# Mutating a minibinder against an Arc-like DNA binding domain-containing protein

The target is an Arc-like DNA binding domain-containing protein from the Rhizobium/Agrobacterium group.

Target sequence: MAKQDDYVRYTIRIPRWIYTLVENSAGEHTRSINAEIIENLTYAHSDEAKRDKDLIDELRHDYFSIRERLDDALQSEKLMIDLAASLEKIRQLNLNNFILSIKQILLLRDNLPKNVADYCDGVLKIYEDEIKNLDPDNEPMKHILEQAKKLDTFTSSNEEAGKVEFKPKNQRKS

Starting binder sequence: ELEEDFEKIIKKIEKSPDPENSKRLKKAYKHFKELVDALDESSDGNPELDALVDILVQNFMNYIFGRMLEDQFIKFR

All structures and changes in binding described here are computational predictions, and none has been measured.

## 1. Binder position 32

With valine in place of Phe32, in the binder's second helix, the design ranks better. The phenylalanine packs against the target's Phe98, and valine keeps that contact with a much smaller side chain. Nearby, the binder's Leu39 gains a contact with the target's Cys120. One possible reading is that a compact aliphatic group lets this helix settle more comfortably than an aromatic ring does. The variant becomes the best design so far.

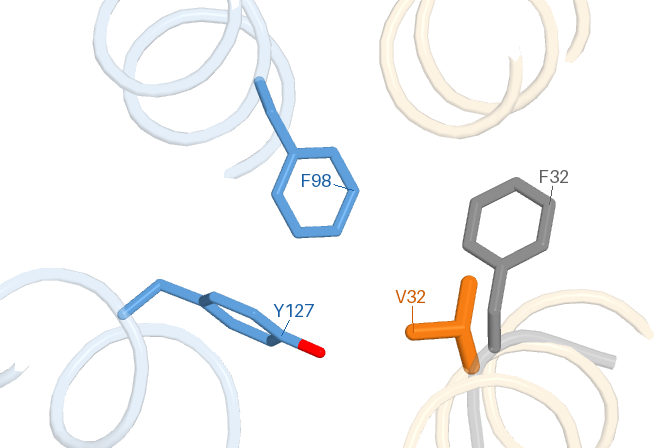
Valine in place of Phe32 beside the target's Phe98 and Tyr127, with the old side chain in gray, the new one in orange and target residues in blue. These views use one predicted model apiece and draw its polar contacts as dashes; some don't hold up in repeat predictions, and the text doesn't count them.

## 2. Binder position 39

Alanine in place of Leu39 is predicted to be tolerated, ranking about level with the best design so far. Leucine, in the second helix, fills a hydrophobic patch formed by the target's Ile105, Leu112, Val116 and Cys120, whereas alanine only grazes Val116.

The binder also shifts, giving up contacts with the target's Val116, Tyr119 and Val123. In exchange, its Arg24 reaches the target's Ile126 and forms a salt bridge with Glu130, and its Ala28 meets the target's Tyr127. These gains may offset the lost packing. Leucine stays.

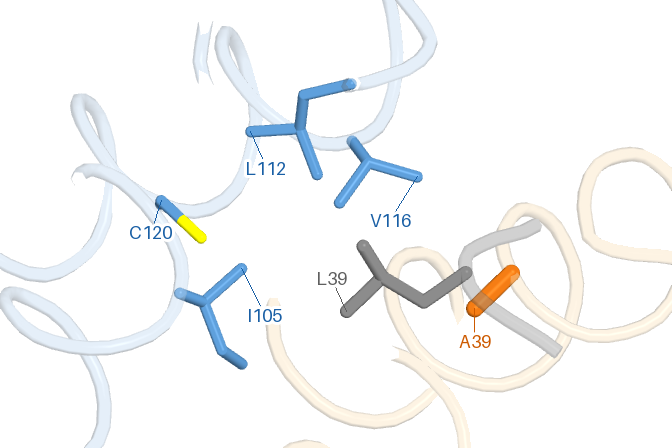
Alanine in place of Leu39, with the target's Ile105, Leu112, Val116 and Cys120.

## 3. Binder position 32

Glutamate in place of Val32 ranks far worse. Valine rests against the target's Phe98, but the variant has no reliable predicted pose, so there are no new contacts to read. The likely difficulty is that a carboxylate pressed against an aromatic surface loses its water without finding a countercharge. Valine is kept.

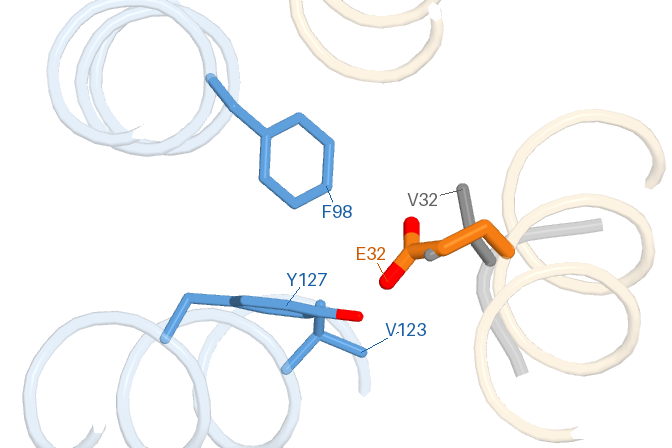
Glutamate in place of Val32, laid onto the earlier design's pose near the target's Phe98, Val123 and Tyr127.

## 4. Binder position 62

The predicted effect of threonine in place of Asn62, in the third helix, is negative. The backbone hydrogen bond between this position and the target's Asn94 disappears, leaving only a marginal contact, and the binder's Arg77 loses its salt bridge to the target's Glu77. Threonine branches at its beta carbon, which is awkward in a helix and may disturb the local geometry. The mutation is dropped.

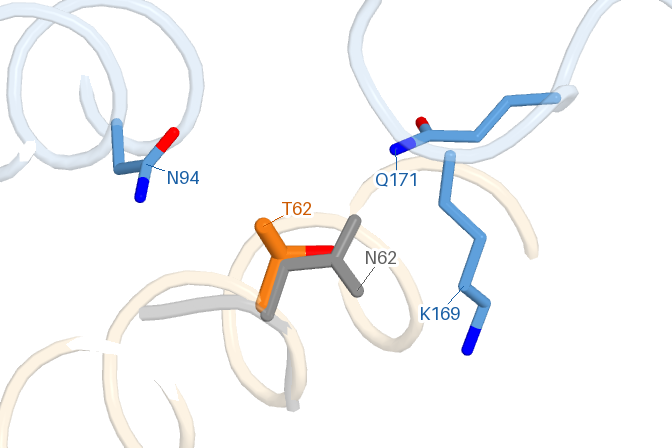
Threonine in place of Asn62, with the old binder laid onto the new pose and the target's Asn94, Lys169 and Gln171 shown.

## 5. Binder position 74

Methionine in place of Ile74 leaves the ranking essentially unchanged. Late in the third helix, isoleucine lies against the target's Pro140 and Met141. Methionine contacts the target's Ile144 instead, while the binder's Arg77 picks up the target's Met80. This looks like an even trade of hydrophobic contacts, and isoleucine remains.

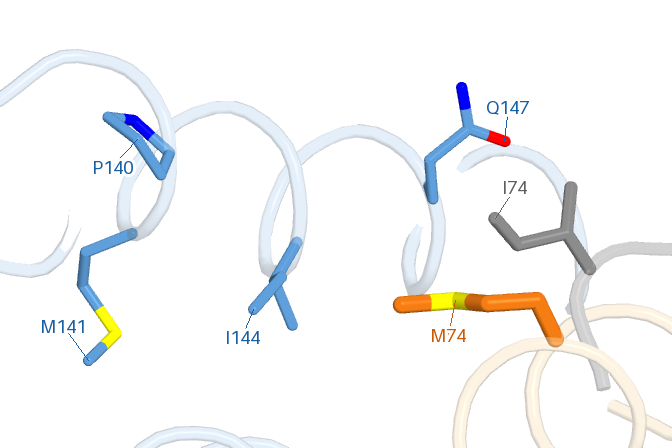
Methionine in place of Ile74, with the target's Pro140, Met141, Ile144 and Gln147.

## 6. Binder position 49

With methionine in place of Leu49, the predicted effect is neutral. Leucine, early in the third helix, packs against the target's Leu108 and Leu112. Methionine keeps both and extends to Ile105. Either side chain suits this nonpolar surface, and the extra reach may be offset by the cost of ordering a more flexible chain. The mutation is not carried forward.

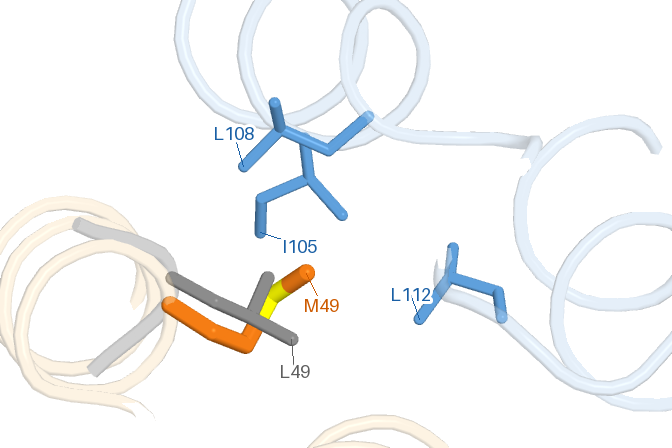
Methionine in place of Leu49, with the target's Ile105, Leu108 and Leu112.

## 7. Binder position 28

Lysine in place of Ala28 is predicted to be advantageous. From the second helix, alanine hardly reaches the target's Tyr127. Lysine packs against that tyrosine and forms a salt bridge with the target's Glu130. The binder's Tyr63 also gains packing against Glu130, although its His31 loses a backbone hydrogen bond to the target's Tyr119.

The gain probably reflects a good match to both parts of lysine: an aromatic ring for its hydrocarbon stem and an acid for its charged tip. This variant, with Val32 and Lys28, is now the best design so far.

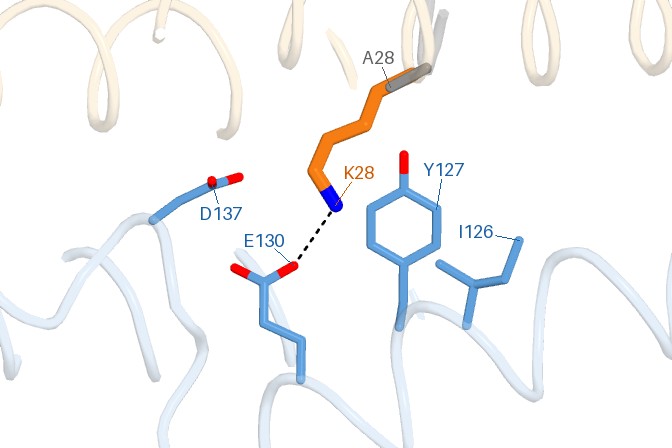
Lysine in place of Ala28, with the target's Ile126, Tyr127, Glu130 and Asp137.

## 8. Binder position 38

A variant with methionine in place of Ala38 ranks about the same as the best design so far. Alanine, in the second helix, contacts the target's Val116, and methionine adds Tyr119. At the same time, the binder's Glu34 loses its hydrogen bond to that tyrosine, so the new packing may simply replace a polar interaction. Alanine is retained.

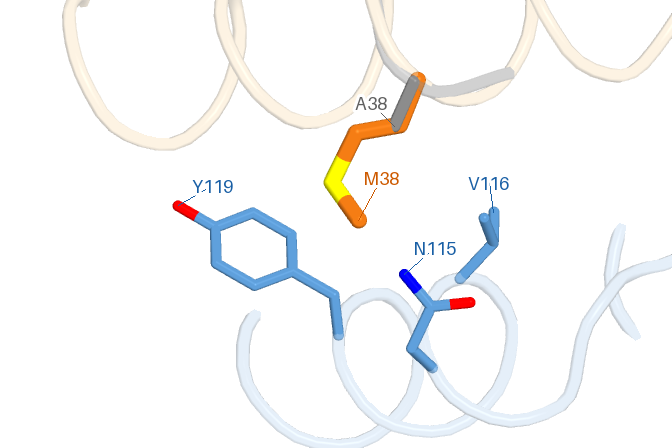
Methionine in place of Ala38, with the target's Asn115, Val116 and Tyr119.

## 9. Binder position 48

Arginine in place of Glu48 is predicted to be tolerated. Both residues lie against the target's Leu108 from the early part of the third helix, and neither forms a salt bridge with the target, which may be why reversing the charge matters so little. The backbone hydrogen bond from the binder's His31 to the target's Tyr119 returns without lifting the ranking. Glutamate stays.

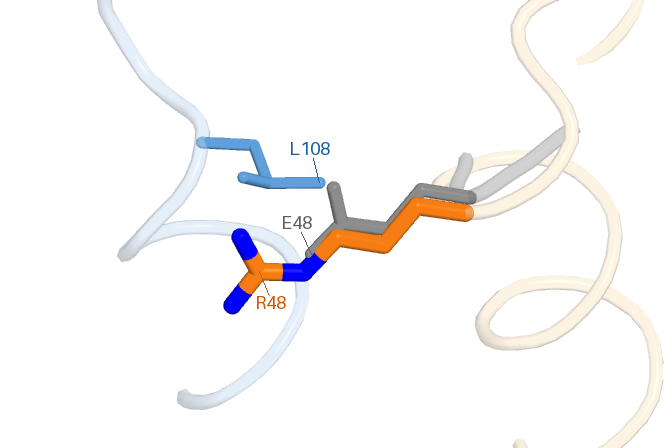
Arginine in place of Glu48, beside the target's Leu108.

## 10. Binder position 70

Isoleucine in place of Glu70 makes little difference to the ranking. This third-helix glutamate packs against the target's Arg91 and Met141 and forms a salt bridge with the arginine. Isoleucine gives up the salt bridge, keeps the packing and adds the target's Leu87, while the binder's His31 again bonds to the target's Tyr119. The site offers both a charge and a nonpolar surface, and using either seems about equally good. The design keeps glutamate.

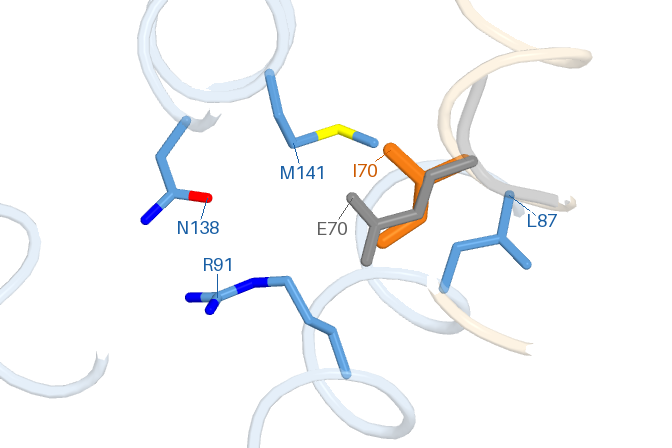
Isoleucine in place of Glu70, with the target's Leu87, Arg91, Asn138 and Met141.

## 11. Binder position 34

The predicted effect of glutamine in place of Glu34, in the second helix, is neutral. Like glutamate, glutamine packs against the target's Tyr119 and hydrogen-bonds to it, and the backbone bond from the binder's His31 to the same tyrosine reappears. An amide can partner a tyrosine much as a carboxylate can, so the charge appears dispensable. The mutation is not adopted.

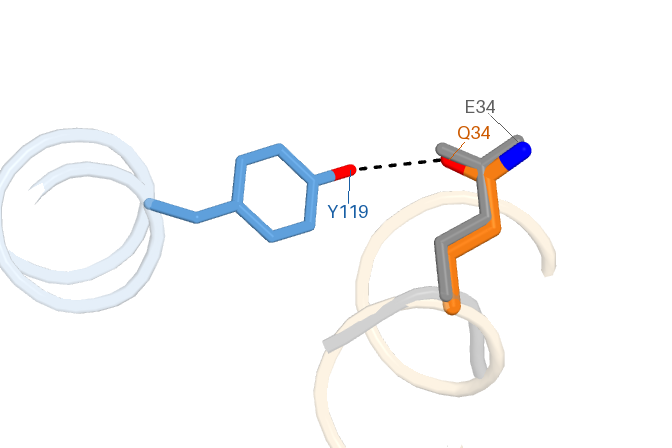
Glutamine in place of Glu34, beside the target's Tyr119.

## 12. Binder position 66

With serine in place of Gly66, the design ranks neither better nor worse. Glycine, in the third helix, only brushes the target's Asn94, whereas serine hydrogen-bonds to it and packs against the target's Arg91. The binder's Asn62 gains packing on Asn94, and its Tyr63 trades packing on the target's Glu130 for Arg91. The new hydrogen bond may be worth little more than the bonds to water it replaces. Glycine remains.

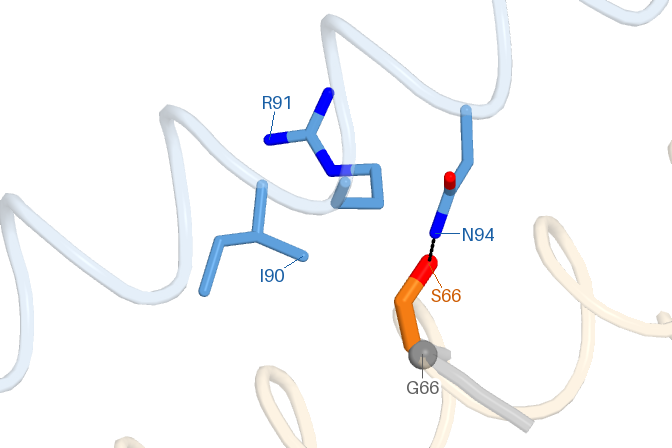
Serine in place of Gly66, with the target's Ile90, Arg91 and Asn94.

## 13. Binder position 74

Tryptophan in place of Ile74 is predicted to be tolerated. In the best design so far, isoleucine touches the target's Pro140 and Ile144, and the larger ring covers Met141 as well. With isoleucine, methionine and tryptophan all comparable, this position seems to have room to spare and little to gain from filling it. Isoleucine is kept.

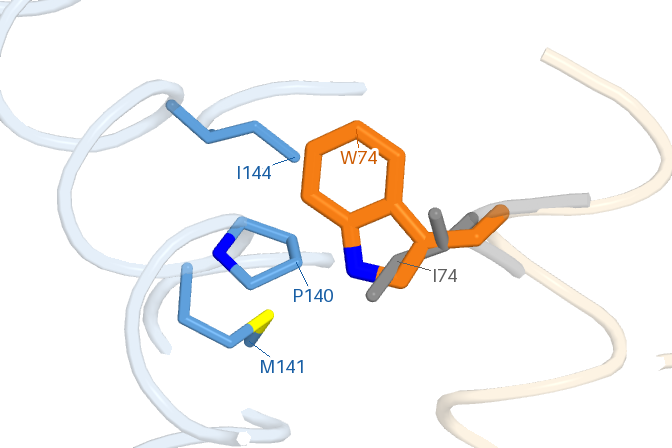
Tryptophan in place of Ile74, with the target's Pro140, Met141 and Ile144.

## 14. Binder position 32

Leucine in place of Val32 ranks about level with the best design so far. Valine now contacts both Phe98 and Tyr127 of the target, while leucine holds only Phe98. The binder's Glu34 and Leu39 also lose packing against the target's Tyr119 and Cys120, respectively, at no evident cost.

Taken with the phenylalanine and glutamate results, this suggests that a modest aliphatic side chain matters more here than any exact set of contacts. Valine stays.

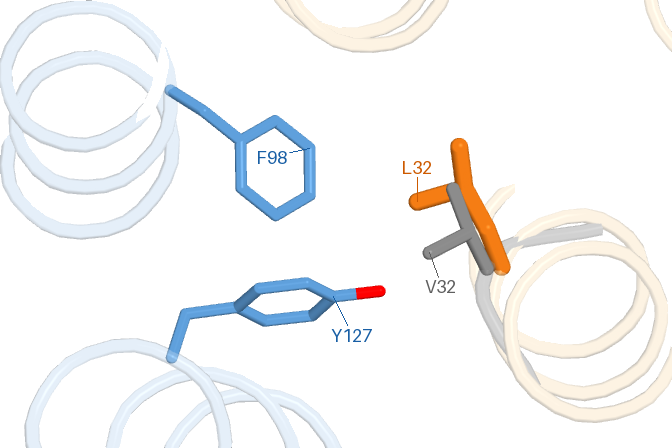
Leucine in place of Val32, with the target's Phe98 and Tyr127.

## 15. Binder position 62

Serine in place of Asn62 has a neutral predicted effect. The backbone hydrogen bond to the target's Asn94 survives, so it does not depend on the asparagine side chain. Serine differs from threonine only by a methyl group, which supports the idea that the earlier penalty comes from branching close to the backbone. Asparagine is retained.

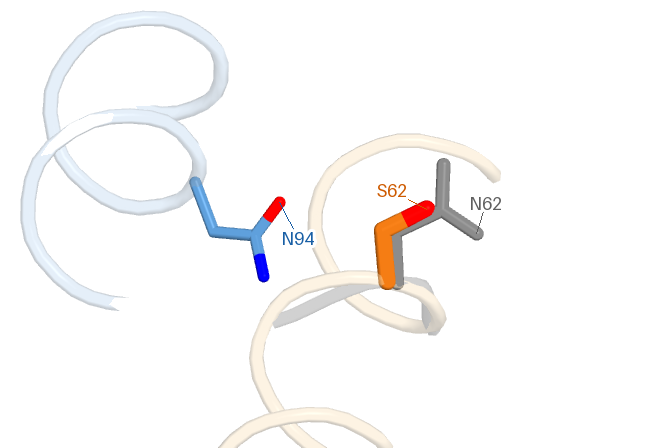
Serine in place of Asn62, beside the target's Asn94.

## 16. Binder position 48

The ranking holds steady with threonine in place of Glu48. The shorter side chain all but loses contact with the target's Leu108, and the binder's His31 regains its backbone bond to the target's Tyr119. Acidic, basic and small polar residues all fare alike here, so the position probably contributes little to predicted binding. The mutation is set aside.

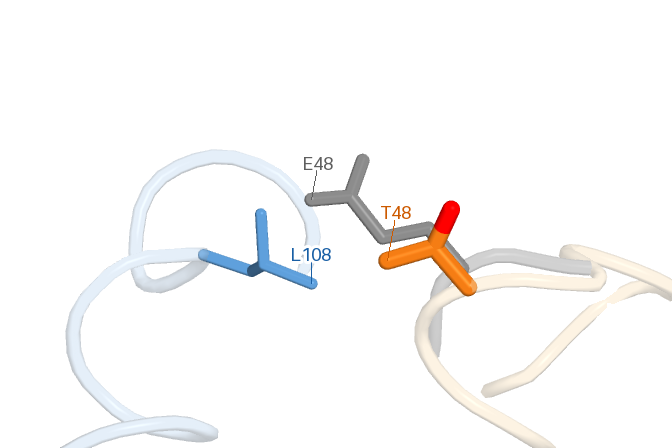
Threonine in place of Glu48, beside the target's Leu108.

## 17. Binder position 39

Tryptophan in place of Leu39 is predicted to be severely damaging. Leucine fits among the target's Ile105, Leu112, Val116 and Cys120, but with tryptophan the complex can no longer be modelled with confidence. Since alanine is tolerated, overcrowding is the likely cause: the binder can apparently adjust to a gap here, but not to a bulky, rigid ring. Leucine is kept.

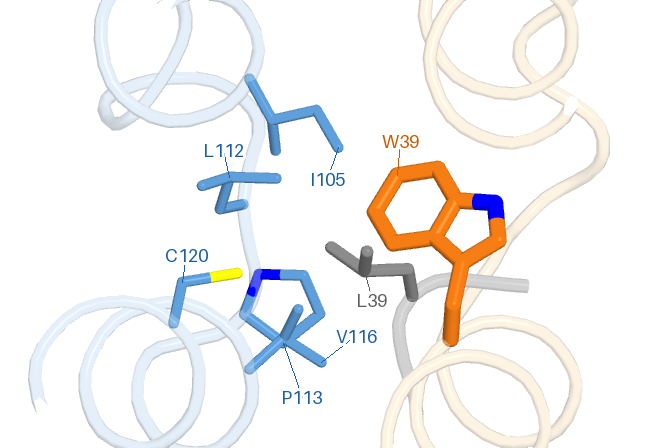
Tryptophan in place of Leu39, with the target's Ile105, Leu112, Pro113, Val116 and Cys120.

## 18. Binder position 73

Valine in place of Phe73 ranks about the same. Phenylalanine, late in the third helix, spreads across the target's Met80, Leu83, Ala84, Leu87 and Met141. Valine lets go of Ala84 and Met141 but holds the rest, which may be all this hydrophobic patch needs. Phenylalanine remains.

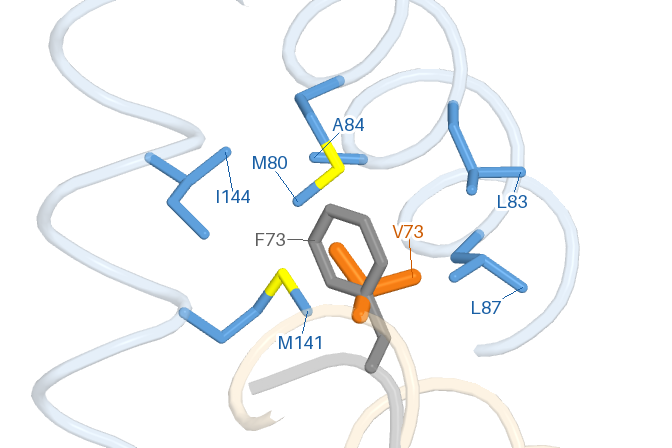
Valine in place of Phe73, with the target's Met80, Leu83, Ala84, Leu87, Met141 and Ile144.

## The final design

The best design overall is variant 7, which carries valine in place of Phe32 and lysine in place of Ala28. It ranks far better than the starting design, and its interface is predicted with confidence.

Final binder sequence: ELEEDFEKIIKKIEKSPDPENSKRLKKKYKHVKELVDALDESSDGNPELDALVDILVQNFMNYIFGRMLEDQFIKFR

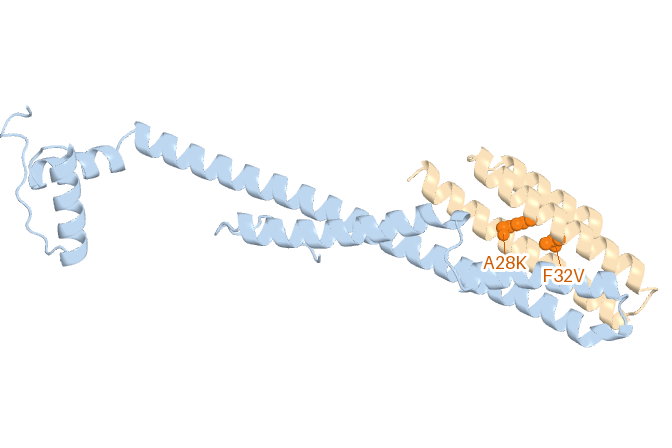
The whole final complex, with the target in pale blue, the binder in pale orange and the side chains that differ from the start as orange spheres.

## What the predictions favor

The predictions favor a binder that lays two helices across the target's largely hydrophobic helical surface. Binder Leu35 and Leu39 cover the region around the target's Val116, Tyr119 and Cys120, while binder Leu49, Leu52, Leu56 and Phe60 follow the stretch from the target's Phe98 to Leu112. Among the polar contacts, binder Asn59 bonds to the target's Asn97, and binder Tyr63 and Arg67 engage its Glu130. Of these binder residues only Leu39 and Leu49 are varied, so the importance of the others is inferred from structure alone.

The clearest preferences lie in the binder's second helix. Position 32 does best with valine or leucine against the target's Phe98, and position 28 benefits from a lysine that spans the target's Tyr127 and Glu130. Elsewhere there is latitude. Binder positions 38, 49, 73 and 74 accept other nonpolar side chains, position 34 takes an acid or an amide, position 66 glycine or serine, and position 70 an acid or a hydrophobe. Position 48 appears indifferent to charge. Extra contacts at these sites bring no predicted gain.

The predictions argue against a negative charge at binder position 32, where phenylalanine is also less favorable than valine. They likewise disfavor a side chain as bulky as tryptophan at position 39, and threonine at position 62, where asparagine or serine preserves the backbone hydrogen bond to the target's Asn94.